# Side-chain substitutions in a minibinder against an Imm33 domain protein

Target, an immunity protein Imm33 domain-containing protein from unclassified Frondihabitans: MTTEFIRHAGDSLASTRILDGSSPLGWAFREAPVAPEDNGWRFLSQDDNETFINTPGNIRVADFNAVAEIEPAVIAIYGFPVGTDLTFVIEPSGARKFVDNTTREEVALPYLP

Starting minibinder, 77 residues: QTIAEEQIDKNEELRRKYRKKRKKRAALYELAKLQLQLEEAEEEEEENEDAKSRVARLQEEIDAATSLLEELNKEEQ

Predicted complex (target, then binder):
């Protein structure tokens, strides 16, 4: 049973590398939803390049809570507005950080597991 | 240069290219959605002819969406 971190969180697009655990989250951004169930979030892995993203089958629809189960840090950004564009890194200490791609400033997160 | 700064710089071209291709982003979402619908239809597929017809139609739609994505990728020179 997938934990429901956020009720009615909706669906996102996610790299298969995140979903299968072969590469960690690297880029999280929110764009205008294209369907009622789409929450607009797009999650790409640190290793995804243009060729990978453009290859059919490598980007899948995933329940936001399923992505959150894999990388709980996304719970903290769920409410960020459309247009949000963030790089995600895990420091050598294990600290998880989002950095705004526009301002290049670290985003303060209220909770991390 | 920090790990975060290196990652931001590494992804800057990818973000710029991805943002330019609205039609490609829509095609990627549509393909992903059709694949999920196909998986659901295949799970519903019993000895029901209506379910078999739905699977066949979804496969045709997936083939069309794949072709569109391939066409959009060629236009990206």
């Amino acid at each position: 049973m997938t934990t429901e971190f956020i009720r009615h969180a909706g669906d996102s697009l996610a790299s298969t590398r995140i979903l299968d655990g072969s590469s960690p989250l690297g880029w999280a951004f929110r764009e205008a939803p294209v369907a009622p169930e789409d929450n607009g979030w797009r999650f790409l892995s640190q290793d995804d390049n243009e060729t990978f993203i453009n290859t059919p089958g490598n980007i899948r629809v995933a329940d936001f809570n399923a992505v959150a189960e894999i990388e709980p840090a996304v719970i903290a950004i769920y409410g960020f507005p459309v247009g949000t564009d963030l790089t995600f890194v895990i420091e050598p200490s294990g600290a998880r950080k989002f950095v705004d791609n526009t301002t290049r400033e670290e985003v303060a997160l209220p909770y991390l597991p | 240069q920090t790990i975060a700064e290196e990652q931001i710089d590494k992804n800057e071209e990818l973000r710029r290219k991805y943002r330019k291709k609205r039609k490609k982003r829509a095609a990627l979402y549509e393909l992903a959605k059709l694949q999920l619908q196909l998986e659901e239809a295949e799970e519903e597929e019993e000895e029901n002819e209506d379910a078999k017809s739905r699977v066949a139609r979804l496969q045709e739609e997936i083939d069309a969406a794949t072709s569109l994505l391939e066409e959009l990728n060629k236009e990206e020179q």

The binder began with three helices. Helix 1 ran from a strand surface bearing target Thr87, Val89 and Val99 to the aromatic pair of target Trp27 and Phe29. Helix 2 formed salt bridges with target Glu31, Glu37 and Arg60, and joined helix 3 in covering target Asn54 and Pro56.

All structures and effects on binding described here were computed, and none was measured in a laboratory. Each trial modified the parent sequence, meaning the best design at that point, and substitutions were carried forward only where stated. Residues not labelled as the target's belong to the binder.

## Trial 1

Ile3, which rested against target Val89 and Pro92 at the start of helix 1, was changed to Leu. Predicted binding was preserved in the mutant. Leu3 only grazed target Val89, Ile90 and Glu91, suggesting that close packing at this end of the helix contributed little.

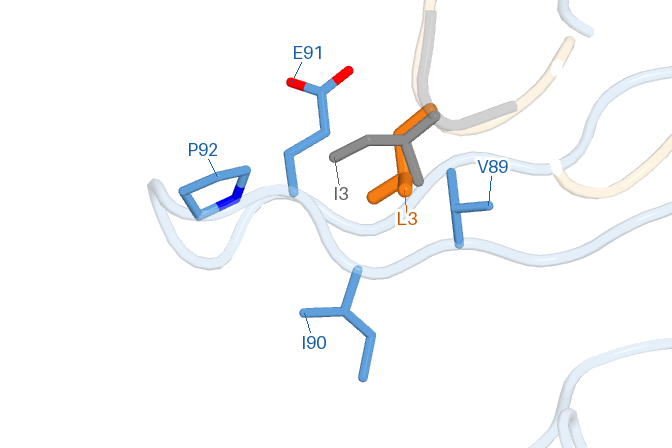
Ile3 to Leu beside target Val89, Ile90, Glu91 and Pro92, with the old side chain gray, the new one orange and target residues blue. The close-ups each come from a single predicted structure, whose polar contacts are dashed; the text goes by what most predictions agree on, which may be fewer bonds.

## Trial 2

Asn11, a helix 1 residue without a consistent target contact, was changed to Phe. The variant was predicted to bind about as effectively as the parent sequence. It could not be placed reliably on the target, so the structure offered no explanation.

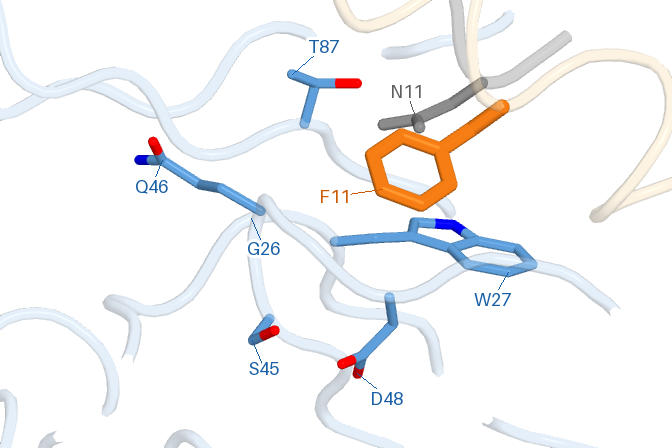
Asn11 to Phe, with target Trp27, Ser45, Gln46 and Asp48.

## Trial 3

Leu28 in helix 2, which lightly brushed target Ile53, was changed to Phe. Set against the parent sequence, the variant was indistinguishable in modelled binding. Phe28 only skimmed target Ile53 and Asn54, while contacts elsewhere were both gained and lost. The larger ring apparently found little additional surface to bury.

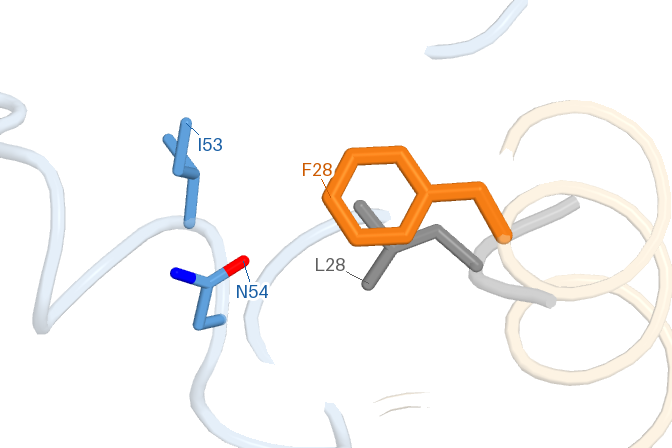
Leu28 to Phe near target Ile53 and Asn54.

## Trial 4

Asn11, which had no stable partner on the target, was changed to Gln. Predicted affinity went up, and the variant became the parent sequence.

Gln11 hydrogen-bonded to the backbone of target Ser45 and Asp48 and lay against target Gln46. Nearby, Lys10 gained a salt bridge with target Asp47, and Gln7 added packing against target Gln46 and Val89. The extra methylene probably brought the amide within reach of backbone groups that Asn was too short to engage.

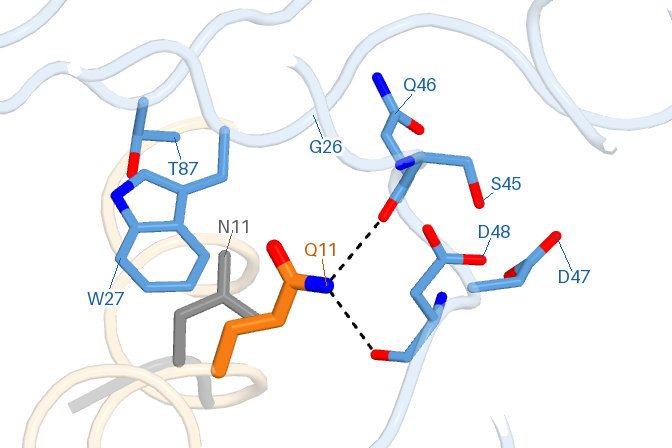
Asn11 to Gln, with target Ser45, Gln46, Asp47 and Asp48.

## Trial 5

Ile8 in helix 1, seated against target Thr87, Val99 and Arg104, was changed to Ser. The swap left a weaker predicted binder. Ser8 still met target Thr87 and hydrogen-bonded to target Asn101, but Gln7 and Lys10 lost their bonds to the backbone of target Gln46. A small hydroxyl group was probably a poor replacement for the nonpolar bulk that had covered target Val99.

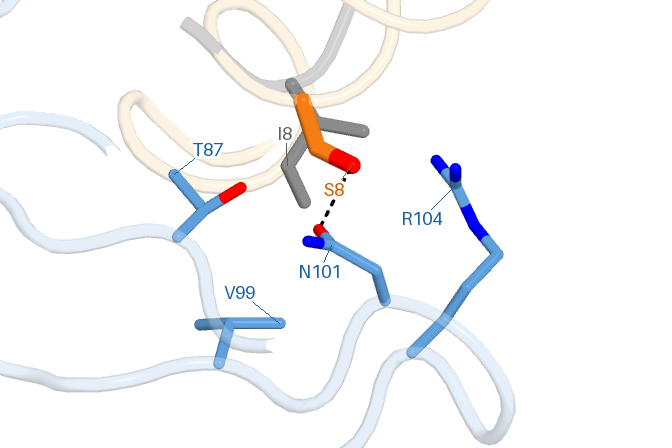
Ile8 to Ser among target Thr87, Val99, Asn101 and Arg104.

## Trial 6

The same Ile8, in contact with target Thr87, Val99 and Arg104, was changed to Arg. With Arg8 in place, the binder was predicted to underperform the parent sequence by a wide margin. No dependable pose emerged, although a positive charge on a partly nonpolar patch beside target Arg104 was a plausible liability.

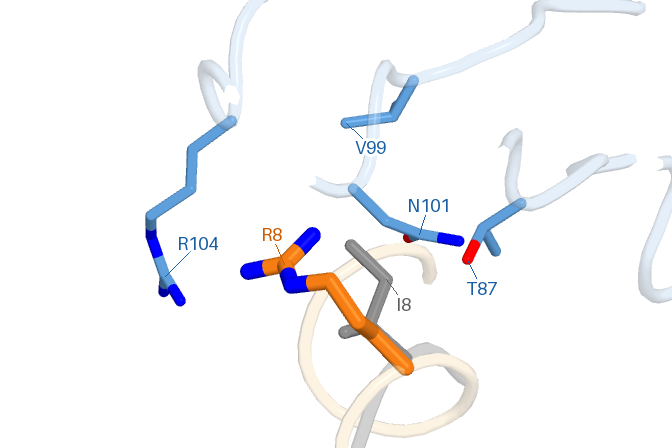
Ile8 to Arg among target Thr87, Val99, Asn101 and Arg104.

## Trial 7

Lys17 to Gln was combined with Leu69 to Arg. In helix 1, Lys17 had formed a salt bridge with target Glu50, and in helix 3, Leu69 had leaned on target Pro56. The double mutant retained about the same computed binding.

Gln17 stayed against target Glu50 without the charge pairing, while Arg69 contacted and hydrogen-bonded to target Asn54. Gains may have offset losses, or neither substitution may have mattered much.

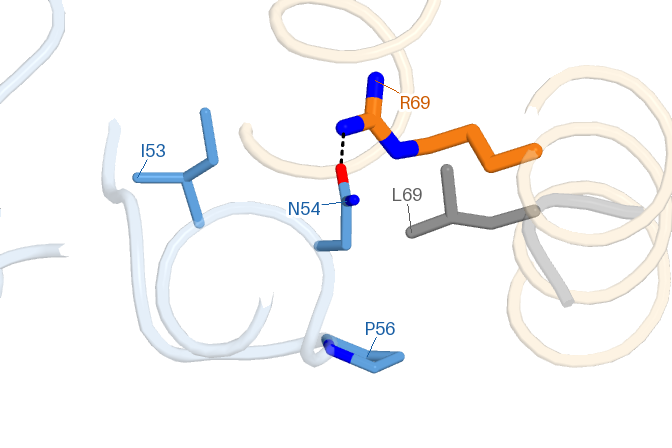
Leu69 to Arg near target Ile53, Asn54 and Pro56.

## Trial 8

Leu14 in helix 1, nestled among target Trp27, Asn49, Glu50 and Ile53, was changed to Val. The variant was modelled as a binder roughly equal to the parent sequence. The shorter Val14 kept only target Asn49 as a partner, and the contacts did not explain why the lost packing cost so little.

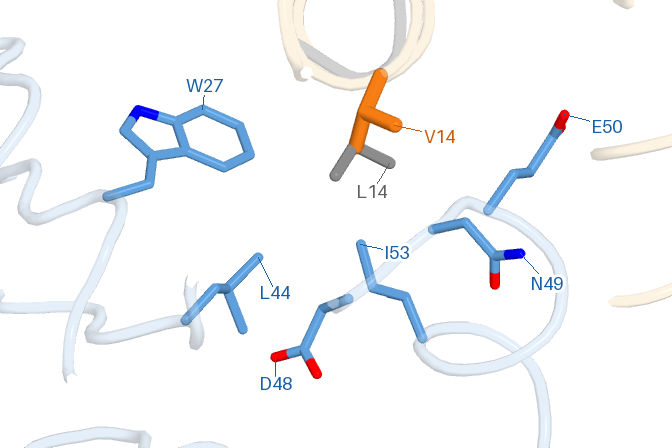
Leu14 to Val, with target Trp27, Asn49, Glu50 and Ile53.

## Trial 9

Ile3 to Leu, Ile8 to Arg and Leu36 to His were made together. Ile3 had touched target Val89 and Pro92; Ile8, target Thr87, Val99 and Arg104; and Leu36 in helix 2, target Val61. Compared with that of the parent sequence, predicted binding was inferior.

Leu3 retained only target Pro92, and His36 had no lasting contact. Arg8 lay against target Thr87, Asn101 and Arg104, bringing two positive charges together. Repulsion would agree with trial 6, although the three effects were not separated.

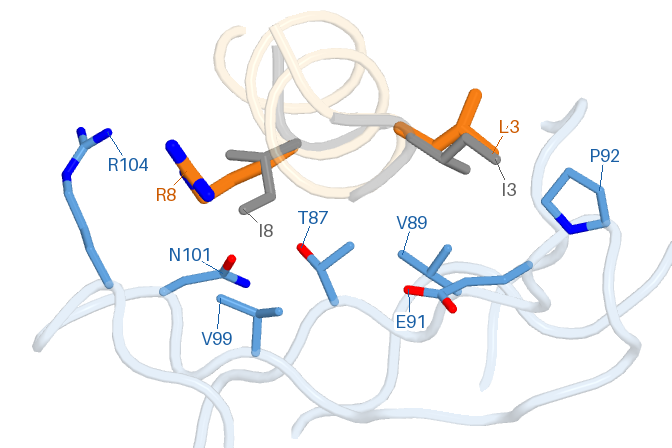
Ile8 to Arg and Ile3 to Leu, with target Thr87, Pro92, Asn101 and Arg104.

## Trial 10

Arg19, which formed a salt bridge with target Asp85 from the end of helix 1, was changed to Gln. Predicted affinity went down. Gln19 hydrogen-bonded to the same aspartate, while Ile3 and Gln7 lost contact with target Val89. The likely cost was giving up a charge pair without gaining any packing in return.

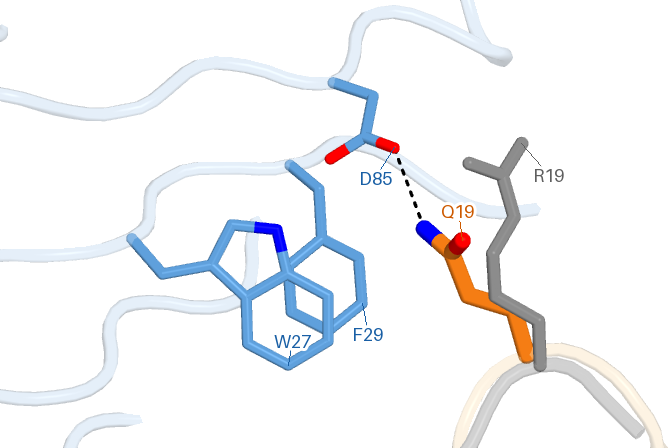
Arg19 to Gln beside target Trp27, Phe29 and Asp85.

## Trial 11

Gln11, which touched target Gln46 and bonded to the backbone of target Ser45 and Asp48, was changed to Leu. Introducing Leu left the binder weaker in the prediction. Its pose was uncertain, but a Leu side chain cannot form hydrogen bonds, so loss of the amide was the probable cause.

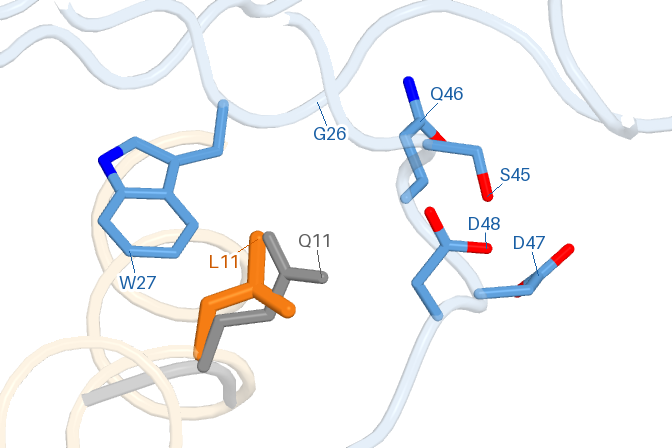
Gln11 to Leu, with target Ser45, Gln46, Asp47 and Asp48.

## Trial 12

Lys23 to Arg and Gln35 to Lys in helix 2 accompanied Asn73 to Glu in helix 3. Lys23 had lacked a regular partner, Gln35 had grazed target Arg60, and Asn73 had rested on target Asn54. With these substitutions, the binder fell short of the parent sequence in computed binding.

Arg23 remained unengaged, Lys35 just reached target Gly57, and Glu73 kept only a glancing contact with target Asn54. Looser packing at position 73 or a positive charge near target Arg60 may have contributed, but neither was tested alone.

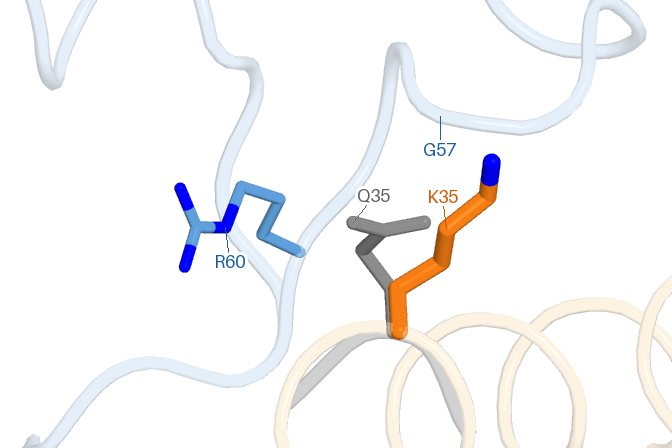
Gln35 to Lys near target Gly57 and Arg60.

## Trial 13

Ala4 in helix 1, in light contact with target Thr87, Val89 and Val99, was changed to Leu. Modelled binding was diminished in the mutant. No reliable pose was obtained, so crowding between the helix and the target strands remained only a possible reason.

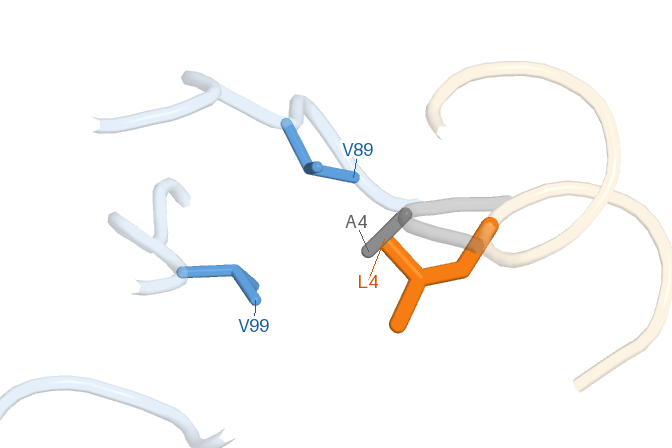
Ala4 to Leu beside target Val89 and Val99.

## Trial 14

Arg19 to His was paired with Gln35 to Trp. Arg19 had formed a salt bridge with target Asp85, and Gln35 had scarcely reached target Arg60. The variant was expected to bind about as well as the parent sequence.

His19 packed against target Trp27 and Phe29 and hydrogen-bonded to target Asp85, while Trp35 covered target Pro56, Gly57 and Arg60. New packing at either position may have compensated for the lost salt bridge.

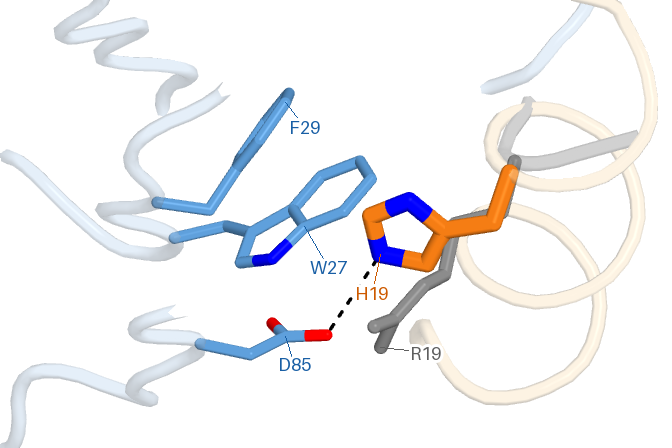
Arg19 to His beside target Trp27, Phe29 and Asp85.

## Trial 15

Ile3 to Leu was combined with Ile8 to Arg. Ile3 had contacted target Val89 and Pro92, and Ile8 had covered target Thr87, Val99 and Arg104. Against the parent sequence, the variant proved inferior in predicted binding. Its placement was unresolved, but the single substitutions in trials 1 and 6 pointed to Arg8 as the likelier cause.

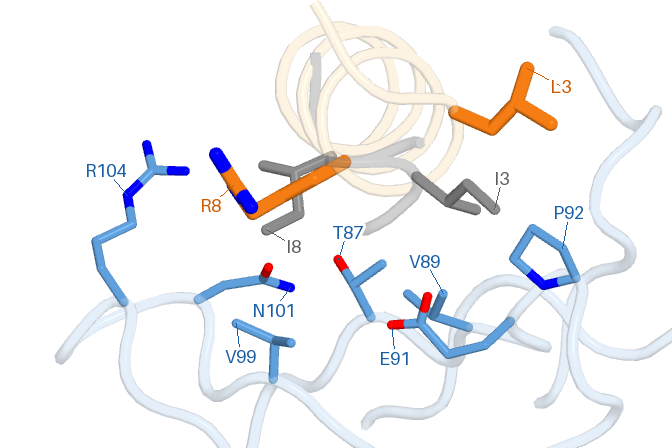
Ile8 to Arg and Ile3 to Leu, with target Val89, Pro92, Val99 and Arg104.

## Trial 16

Ile3 to Leu was combined with Gln35 to Met. Ile3 had sat against target Val89 and Pro92, while Gln35 had only brushed target Arg60. Predicted affinity rose, and both substitutions entered the parent sequence.

Leu3 kept contact with target Pro92, and Met35 settled against target Gly57 and Arg60. Flexible, nonpolar Met can fit along a glycine backbone and the aliphatic stem of an arginine. Leu3 had been neutral in the starting design, making Met35 the likelier contributor, although it was not tested alone.

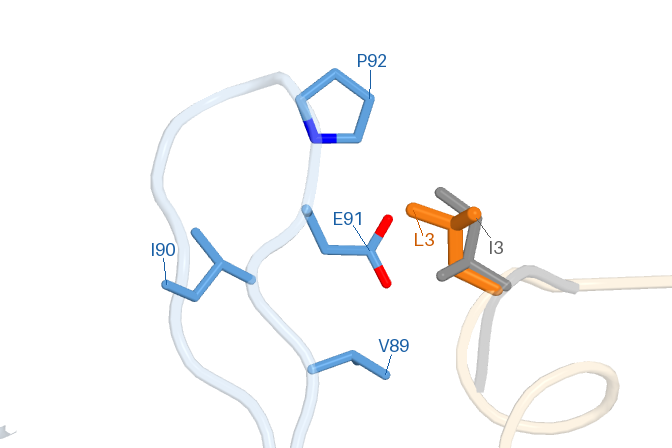
Ile3 to Leu beside target Val89, Ile90, Glu91 and Pro92.

## Trial 17

Arg19, still paired with target Asp85, was changed to Leu. The exchange produced a stronger predicted binder, which became the parent sequence.

Leu19 packed against target Trp27 and Phe29, while the neighbouring Tyr18 gained contact with target Ile53 and lost a hydrogen bond to target Glu31. Burying the aromatic surface probably outweighed the salt bridge. This reading also fitted Gln19, which gained no such packing, and the more polar His19, which reached both rings in a variant that broke even.

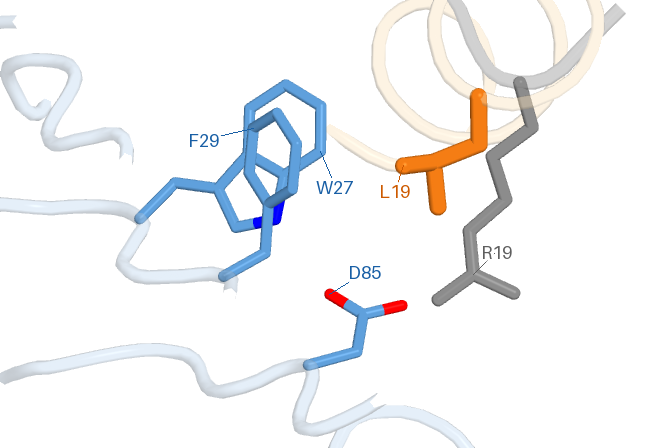
Arg19 to Leu beside target Trp27, Phe29 and Asp85.

## Trial 18

Lys17 to Arg, Arg57 to Glu and Asn73 to Val were made together. Lys17 had formed a salt bridge with target Glu50. In helix 3, Arg57 had made no persistent contact, and Asn73 had lain against target Asn54. With all three in place, the binder was predicted to far outperform the parent sequence, and they were retained.

Arg17 kept the salt bridge, Glu57 remained unengaged, and Val73 still met target Asn54. Elsewhere, Gln7 moved its hydrogen bond from the backbone of target Gln46 to that of target Phe88. These modest changes did not explain so large a gain, and no single substitution could be credited.

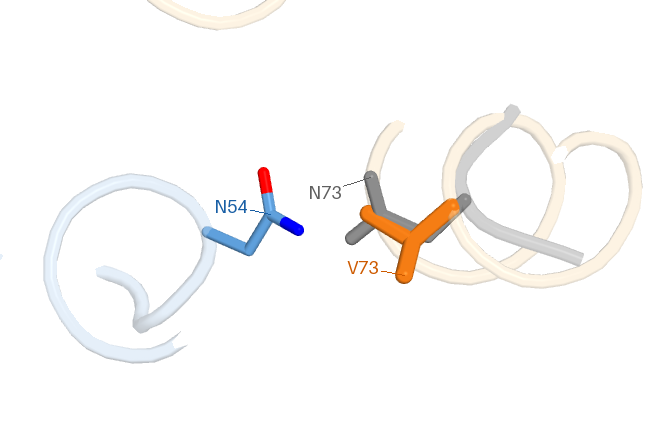
Asn73 to Val beside target Asn54.

## The resulting design and the target's preferences

The best design was the product of trial 18: QTLAEEQIDKQEELRRRYLKKRKKRAALYELAKLMLQLEEAEEEEEENEDAKSRVAELQEEIDAATSLLEELVKEEQ

It carried Ile3 to Leu, Asn11 to Gln, Lys17 to Arg, Arg19 to Leu, Gln35 to Met, Arg57 to Glu and Asn73 to Val. Its predicted binding was far better than that of the starting design, and its interface was modelled with confidence.

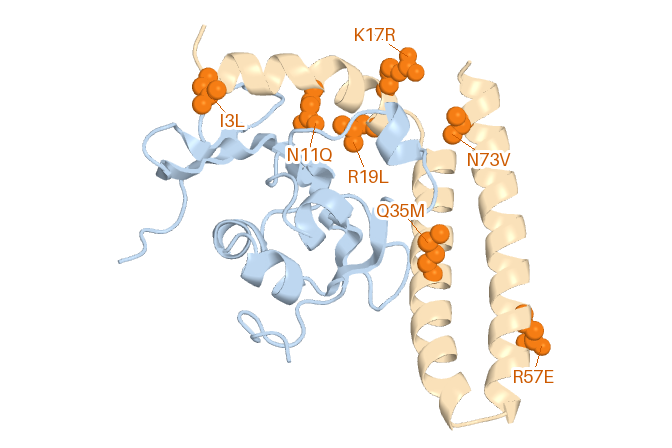
The final complex, with the target pale blue, the binder pale orange and side chains that differ from the start as orange spheres.

The predictions favored an interface built largely on helix 1. Position 11 was best served by Gln, whose amide reached the backbone of target Ser45, Gln46 and Asp48. Nonpolar side chains were preferred at position 8, where Ile covered target Thr87 and Val99, and at position 19, where Leu joined Tyr18 on target Trp27 and Phe29. On the other helices, Met35 against target Gly57 and Arg60 and Val73 against target Asn54 were supported only in combination with other substitutions, as were Arg17 and Glu57.

Complementary charges surrounded this packing: Asp9 and Glu12 faced target Arg104, Lys10 faced target Asp47, and Arg17, Lys21 and Lys24 faced target Glu50. Most of these positions were never varied. Positions 3, 14 and 28 tolerated the nonpolar alternatives tried.

The predictions disfavored Ser and especially Arg at position 8, Leu in place of Ala4 or Gln11, and Gln at position 19, which surrendered a salt bridge without adding nonpolar contact.